Target, a 3'-5' exonuclease from Zophobas morio (possibly one domain of it): MSECRMRLRSSVTDEEKLEQIKQKKIKEEEKLNRPFIKYKGKIKYIRDFVECAIACDGLIKLADDAPDVLVVGFDIEWPFSFQTGSGKAALIQISPDLQSCILIQISDLKSLPKGLAVFLAHPKVRITGVNIKNDIRKLSRDFSGFDAERIIENCVDSGVLANKILPVQQRWSMAKLVGYLLKMDISKDNKVRMSKWHVSPLSKEQILYAATDAYASLLLYVTLKEREKSGENKLDP

Starting nanobody (VHH): QVQLQESGGGLVQAGGSLRLSCAASGSNSDINLGGWYRQAPGKQREFVAISVSGLTNYAGSVKGRFTISRDNAKNTVYLQMNSLEPEDTAVYYCNVIAGLGLYWGQGTQVTVSA

Predicted structure:
């Protein structure tokens, strides 16, 4: 029930009201003290066309060999300025599992290998992340060769999936999902978040931030799908 | 498939300590995420502790008393429980994300007598 209803009940004693306020403060302090999740697995940072083509061929082979589907965590980064608006997508992050992440500095490439589009549109591939369809539409606007409508059919939006499975309905952000499902926070470093993603090579902090977003997208998917299977979709006490 | 073996539960007096273990075995048993939940009779399963990417977090009711840790070489998650209270009495379940699956242990009983 809402906080307003609890405060308006005339039969609640002053001691009960004080205890309810105390418990609410404890819960809110727990949320404020969440540590920031950091990806600690392998990162392959790619700035070269040939390396990118090889990585995409490897991803296609993983998808071909998948017994059912291959789900990957996905995100993109782009620069923004108030004078020019959003720049072209500069970085693509792909986590094919929880121990590896591929970062592709697409702003350094004159063209993208065809294997990237083939991978994203692959019939066994699912691409998961927050606002994932918008990321694919941006990628298709910024670069030719992507069948956006086909790739969007492969997208599994984290917020949409969460609303299907969880008892709480809302507009989910990455930070809210990480907090709700993992009891963690995700980076709030505005210097990194709002940095010049097109200026390469990326810093160590940018690389870690970008890999963490793709990793978190996949981790949230695994958590949500297992809750769906087990019927334990109400773990929040 | 990953299998979990939980151990370390039992009966202890208030103020005592126990250490729970959750060992993962099988193919692709490398742990990415480990967690502990508990369920008292007639209550919902509740969060106790989580370890992911070398970071930890706790439910407010156990913070400062419980410590989650991992031994990645042994694919094992631990819960050190100190200053136990009767309210800590529950079946404790570990969960683990290994590979692309999330797995649950069978549960171990912890009983804290006054």

The site combined target helices, including the one bearing Tyr215, Leu219 and Val222, with loops around Ile37, Leu98, Met184 and Leu235. The binder's CDR1 lay against target Leu98 and Tyr215, CDR2 reached from Pro35 to Met184 and Tyr215, CDR3 followed the helix toward Glu226, and the framework met the target's C-terminal tail. Numbering is sequential along each chain and follows no antibody scheme. All structures and outcomes were computed rather than measured, so every statement about binding is a prediction from a modeled interface.

The first change, G101L in CDR3, was computed to be strongly unfavorable. Binder Gly101 had only grazed target Val222, and the leucine variant could not be placed reliably. The loop may have needed glycine's small size or backbone freedom. The starting sequence remained the running best.

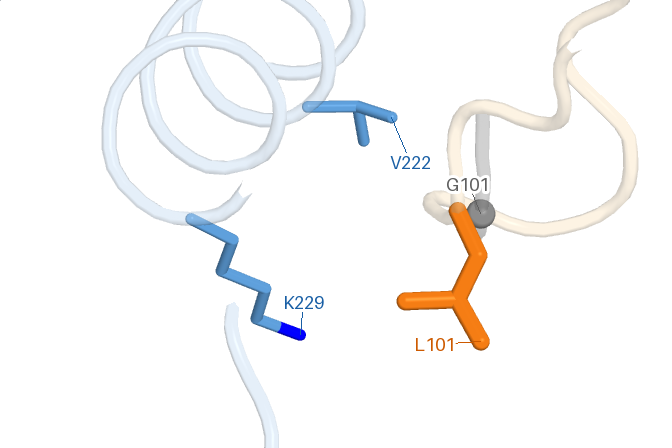
G101L, laid onto the earlier design's pose, with the old residue in gray, the new one in orange and target Val222 and Lys229 in blue. Dashes in these pictures mark polar contacts in a single prediction; the text follows the consensus of the predictions, so the two can differ.

G99W, in the same loop, gave a large predicted loss. Binder Gly99 had made slight contact with target Leu98. An indole could in principle cover a leucine well, but no dependable binding mode emerged, which suggested there was little room for it.

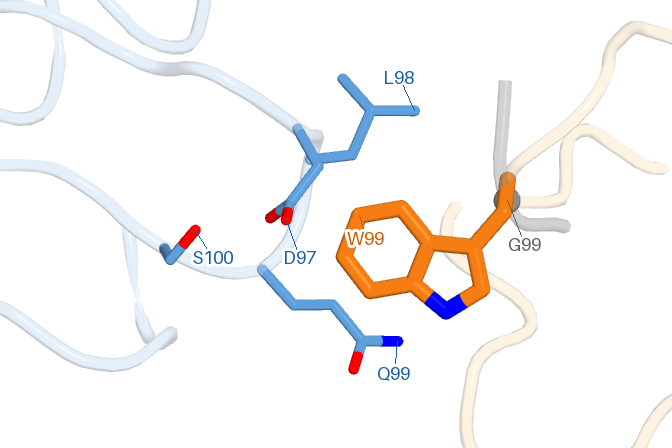
G99W beside target Asp97, Leu98, Gln99 and Ser100.

In CDR2, V52W/N57E was computed to be highly unfavorable. Binder Val52 had rested on target Met184, while binder Asn57 touched Pro35 and Met184 and hydrogen-bonded to the Lys183 backbone. The variant's placement was uncertain. Either the added bulk or the replacement of a neutral amide by a charged carboxylate could have been responsible.

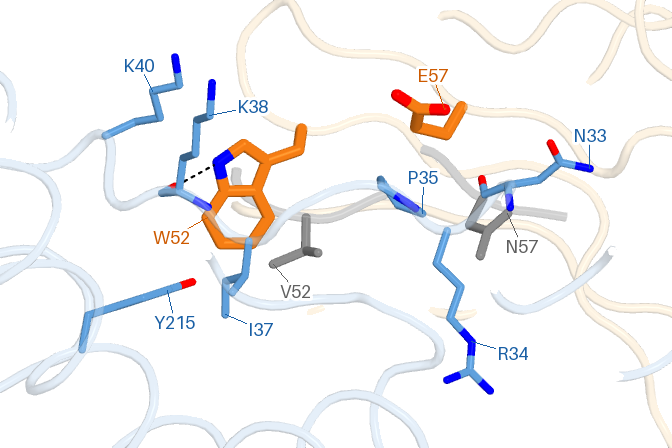
V52W/N57E with target Arg34, Pro35, Ile37, Lys38 and Tyr215.

A large predicted loss followed N32L/S53Y. Binder Asn32 in CDR1 and Ser53 in CDR2 had both hydrogen-bonded to target Tyr215, and to the backbones of Leu98 and Lys38 respectively. Leucine cannot make side-chain hydrogen bonds, and tyrosine holds its hydroxyl much farther out than serine. The polar network probably suffered, though there was no reliable model to show how.

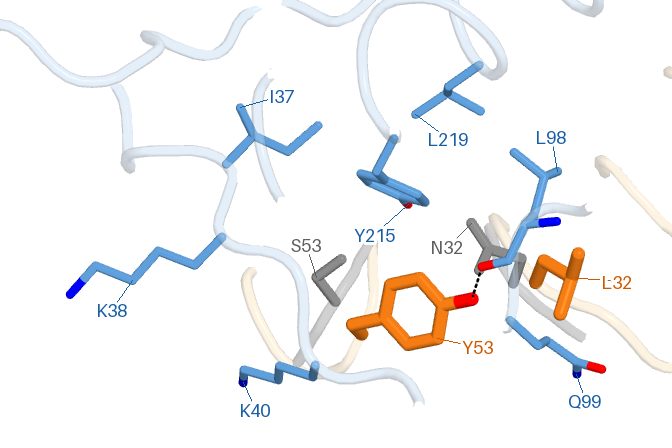
N32L/S53Y among target Lys38, Lys40, Leu98, Gln99 and Tyr215.

A59N/L102R was computed to be far less favorable than the running best. Binder Ala59 in CDR2 had brushed target Glu30, and Leu102 in CDR3 had lain against target Glu226. Arginine might have paired with that glutamate, but no convincing complex formed, and the old contacts did not reveal which change was at fault.

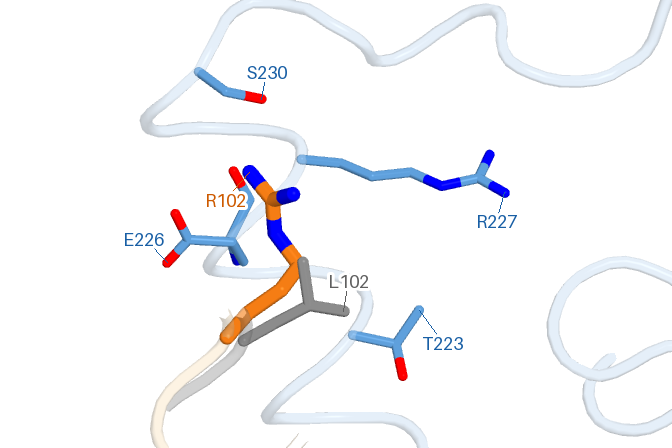
L102R, laid onto the earlier design's pose, near target Thr223, Glu226, Arg227 and Ser230.

A98H/L102M, both in CDR3, brought a predicted gain. Binder position 98 made no lasting target contact as either alanine or histidine. Met102 kept the leucine's contact with target Glu226 and added Thr223, perhaps because an unbranched, flexible chain followed the helix more closely. Binder Arg45 also gained a backbone-to-backbone hydrogen bond with target Asp236. The effects of the two changes could not be separated, and both were carried into the new running best.

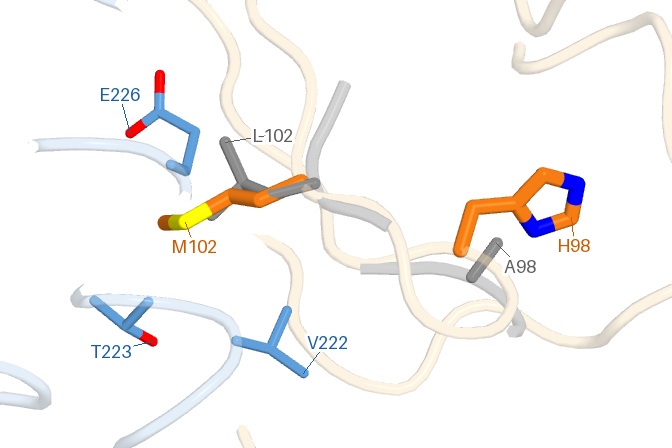
A98H/L102M with target Val222, Thr223 and Glu226.

On that design, S53W was computed to be strongly unfavorable. Binder Ser53 had been hydrogen-bonded to target Tyr215, and with tryptophan the nanobody found no well-defined position. The large ring apparently could not be accommodated in this design, and serine stayed.

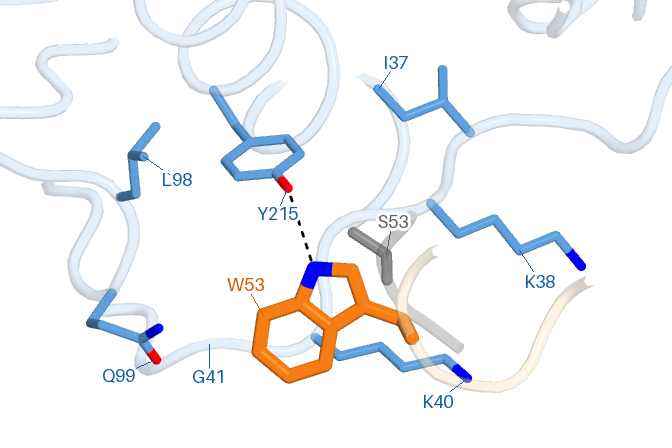
S53W near target Lys38, Lys40, Gly41, Gln99 and Tyr215.

The CDR3 pair I97A/L100Q was computed to be favorable. Binder Ile97 had leaned on target Val222, whereas Ala97 only skimmed Leu98 and Leu219. Binder Leu100 had contacted target Leu98 and Leu218, while Gln100 lay against Asp97 and hydrogen-bonded to the Pro96 backbone, a natural partner for an amide.

CDR1 became more engaged too. The backbone of binder Asp30 bonded to target Gln99, binder Asn32 regained its bond to the Leu98 backbone, and binder Leu33 met Leu219. Shedding hydrophobic bulk in CDR3 may have let the loops settle differently, though neither change was tested alone. Both joined the running best.

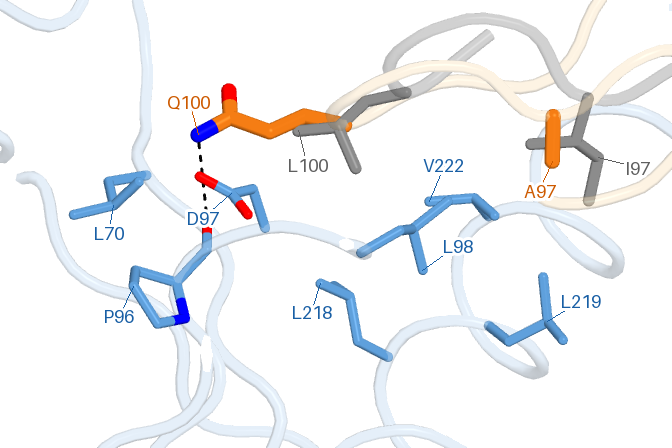
I97A/L100Q with target Pro96, Asp97, Leu98, Leu218, Leu219 and Val222.

S53W, made again on this updated design, produced a predicted gain. Binder Ser53 had touched target Lys40 and hydrogen-bonded to Tyr215 and the Lys38 backbone, with a further bond from its own backbone to Lys40. Trp53 gave up the Lys38 bond, kept the others, and spread across target Tyr39, Lys40, Gly41, Gln99 and Tyr215. Its indole offered a broad face together with a hydrogen-bond donor. Nearby, binder Val52 reached target Tyr215, binder Leu55 traded Pro35 for Lys38, and binder Asn32 lost its bond to Leu98.

Only I97A/L100Q distinguished this design from the earlier S53W variant, so the altered CDR3 presumably allowed a fit with room for the ring. Trp53 was carried forward.

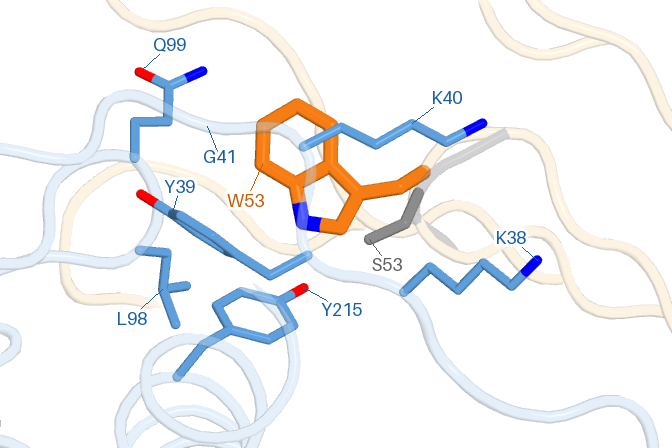
S53W with target Lys38, Tyr39, Lys40, Gly41, Gln99 and Tyr215.

V52L led to a predicted loss. Binder Leu52 kept the valine's contacts with target Ile37, Met184 and Tyr215 and added Leu219. However, binder Tyr37 came away from target Leu235, and binder Leu55 from target Lys38. The longer side chain may have won its local contact by shifting the rest of the interface.

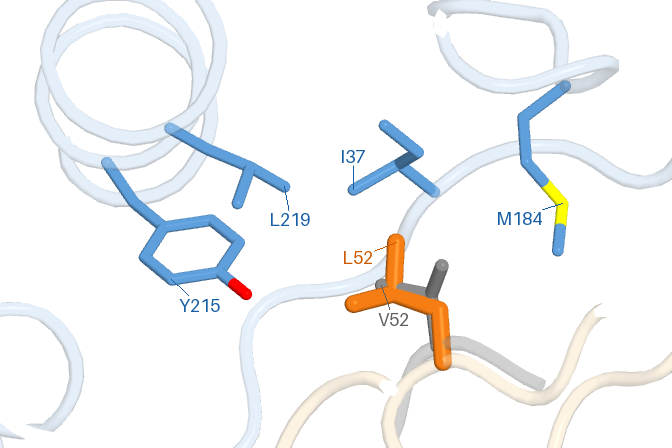
V52L among target Ile37, Met184, Tyr215 and Leu219.

W53L was computed to be very unfavorable. Binder Leu53 retained the backbone bond to target Lys40 and still touched Tyr215, but lost the hydrogen bond to that tyrosine and the packing across Tyr39, Lys40, Gly41 and Gln99. New contacts from binder Ile50 and Leu55 did not compensate. Hydrophobicity alone seemed a poor substitute for the indole.

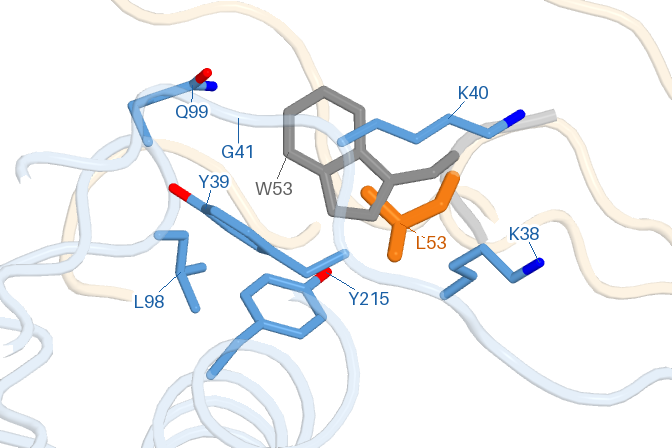
W53L beside target Tyr39, Lys40, Gly41, Gln99 and Tyr215.

With S29T/N57I came a large predicted loss. Binder Ser29 in CDR1 had scarcely reached target Gln99, while binder Asn57 had rested on Pro35 and bonded to the Lys183 backbone. The variant had no trustworthy placement. Isoleucine's inability to make that bond was a plausible cause, but a contribution from Thr29 could not be excluded.

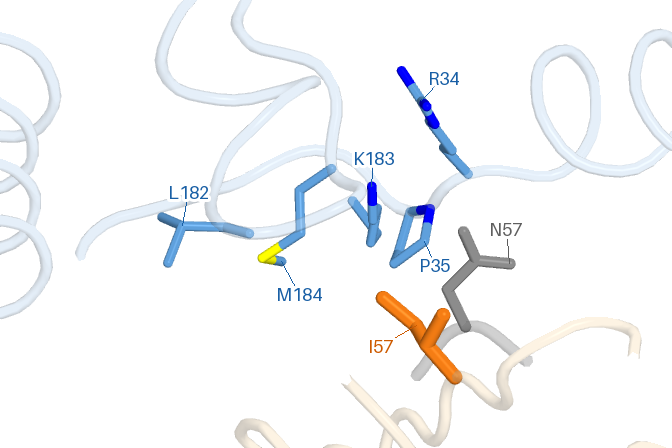
N57I near target Arg34, Pro35, Leu182, Lys183 and Met184.

V52W on its own was computed to be strongly unfavorable. Binder Trp52 kept the valine's partners, added target Lys38 and Tyr39, and hydrogen-bonded to Tyr215. Meanwhile binder Trp53 lost its own bond to Tyr215, binder Ile50 left target Leu182, and binder Tyr37 left target Leu235. As with leucine, a larger residue here appeared to gain contacts at the expense of other positions.

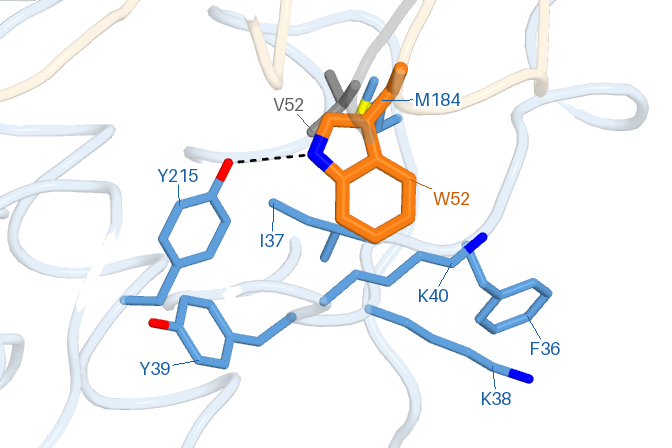
V52W with target Ile37, Lys38, Tyr39, Met184 and Tyr215.

W53S/M102L, which restored two starting residues, resulted in a predicted loss. Binder Ser53 kept the hydrogen bonds to target Lys40 and Tyr215 but lacked the ring's broad packing. Binder Leu102 touched target Thr223 and Glu226 but not Val222, which methionine reached in the running best. Reduced packing at either position could have accounted for the result, and neither reversion was kept.

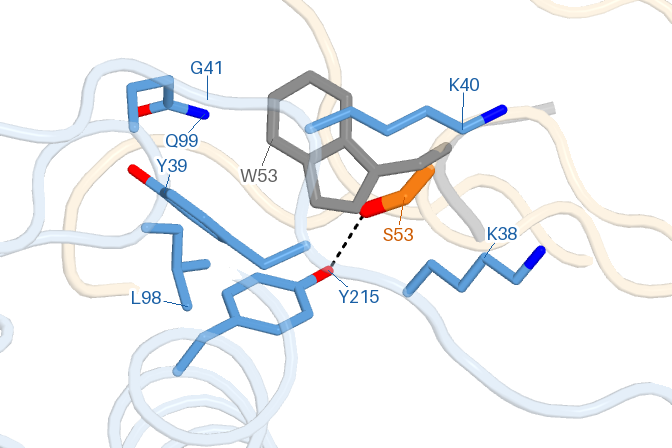
W53S near target Tyr39, Lys40, Gly41, Gln99 and Tyr215.

The best design overall carried S53W/I97A/A98H/L100Q/L102M, a large predicted gain over the start: QVQLQESGGGLVQAGGSLRLSCAASGSNSDINLGGWYRQAPGKQREFVAISVWGLTNYAGSVKGRFTISRDNAKNTVYLQMNSLEPEDTAVYYCNVAHGQGMYWGQGTQVTVSA

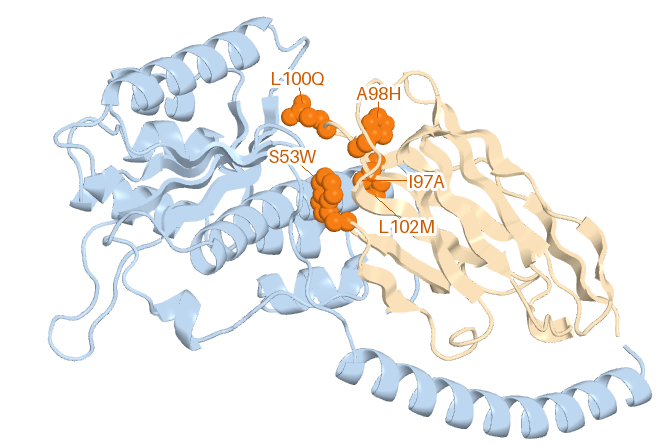
The whole final complex, with the target in pale blue, the binder in pale orange and the side chains that differ from the start as orange spheres.

Taken together, the predictions favored a binder built around target Tyr215 and its neighboring loops. Binder Asn32 and Trp53 hydrogen-bonded to that tyrosine, and the indole also covered target Tyr39 to Gly41. Tryptophan was favorable only once CDR3 had a small Ala97 and a polar Gln100. Compact Val52 was preferred to both larger residues tried, and flexible Met102, introduced together with His98, lay along the target helix. Binder Asn57 supplied an amide for the Lys183 backbone, while framework Tyr37, Arg45 and Trp104 held the target's C-terminal region, with Arg45 forming a salt bridge to Glu232.

The predictions argued against bulk at binder position 52, large residues in place of Gly99 or Gly101, and leucine in place of Trp53. Designs that removed Asn32 or Asn57, or put arginine at 102, also fared poorly, although each of those changes came paired with another.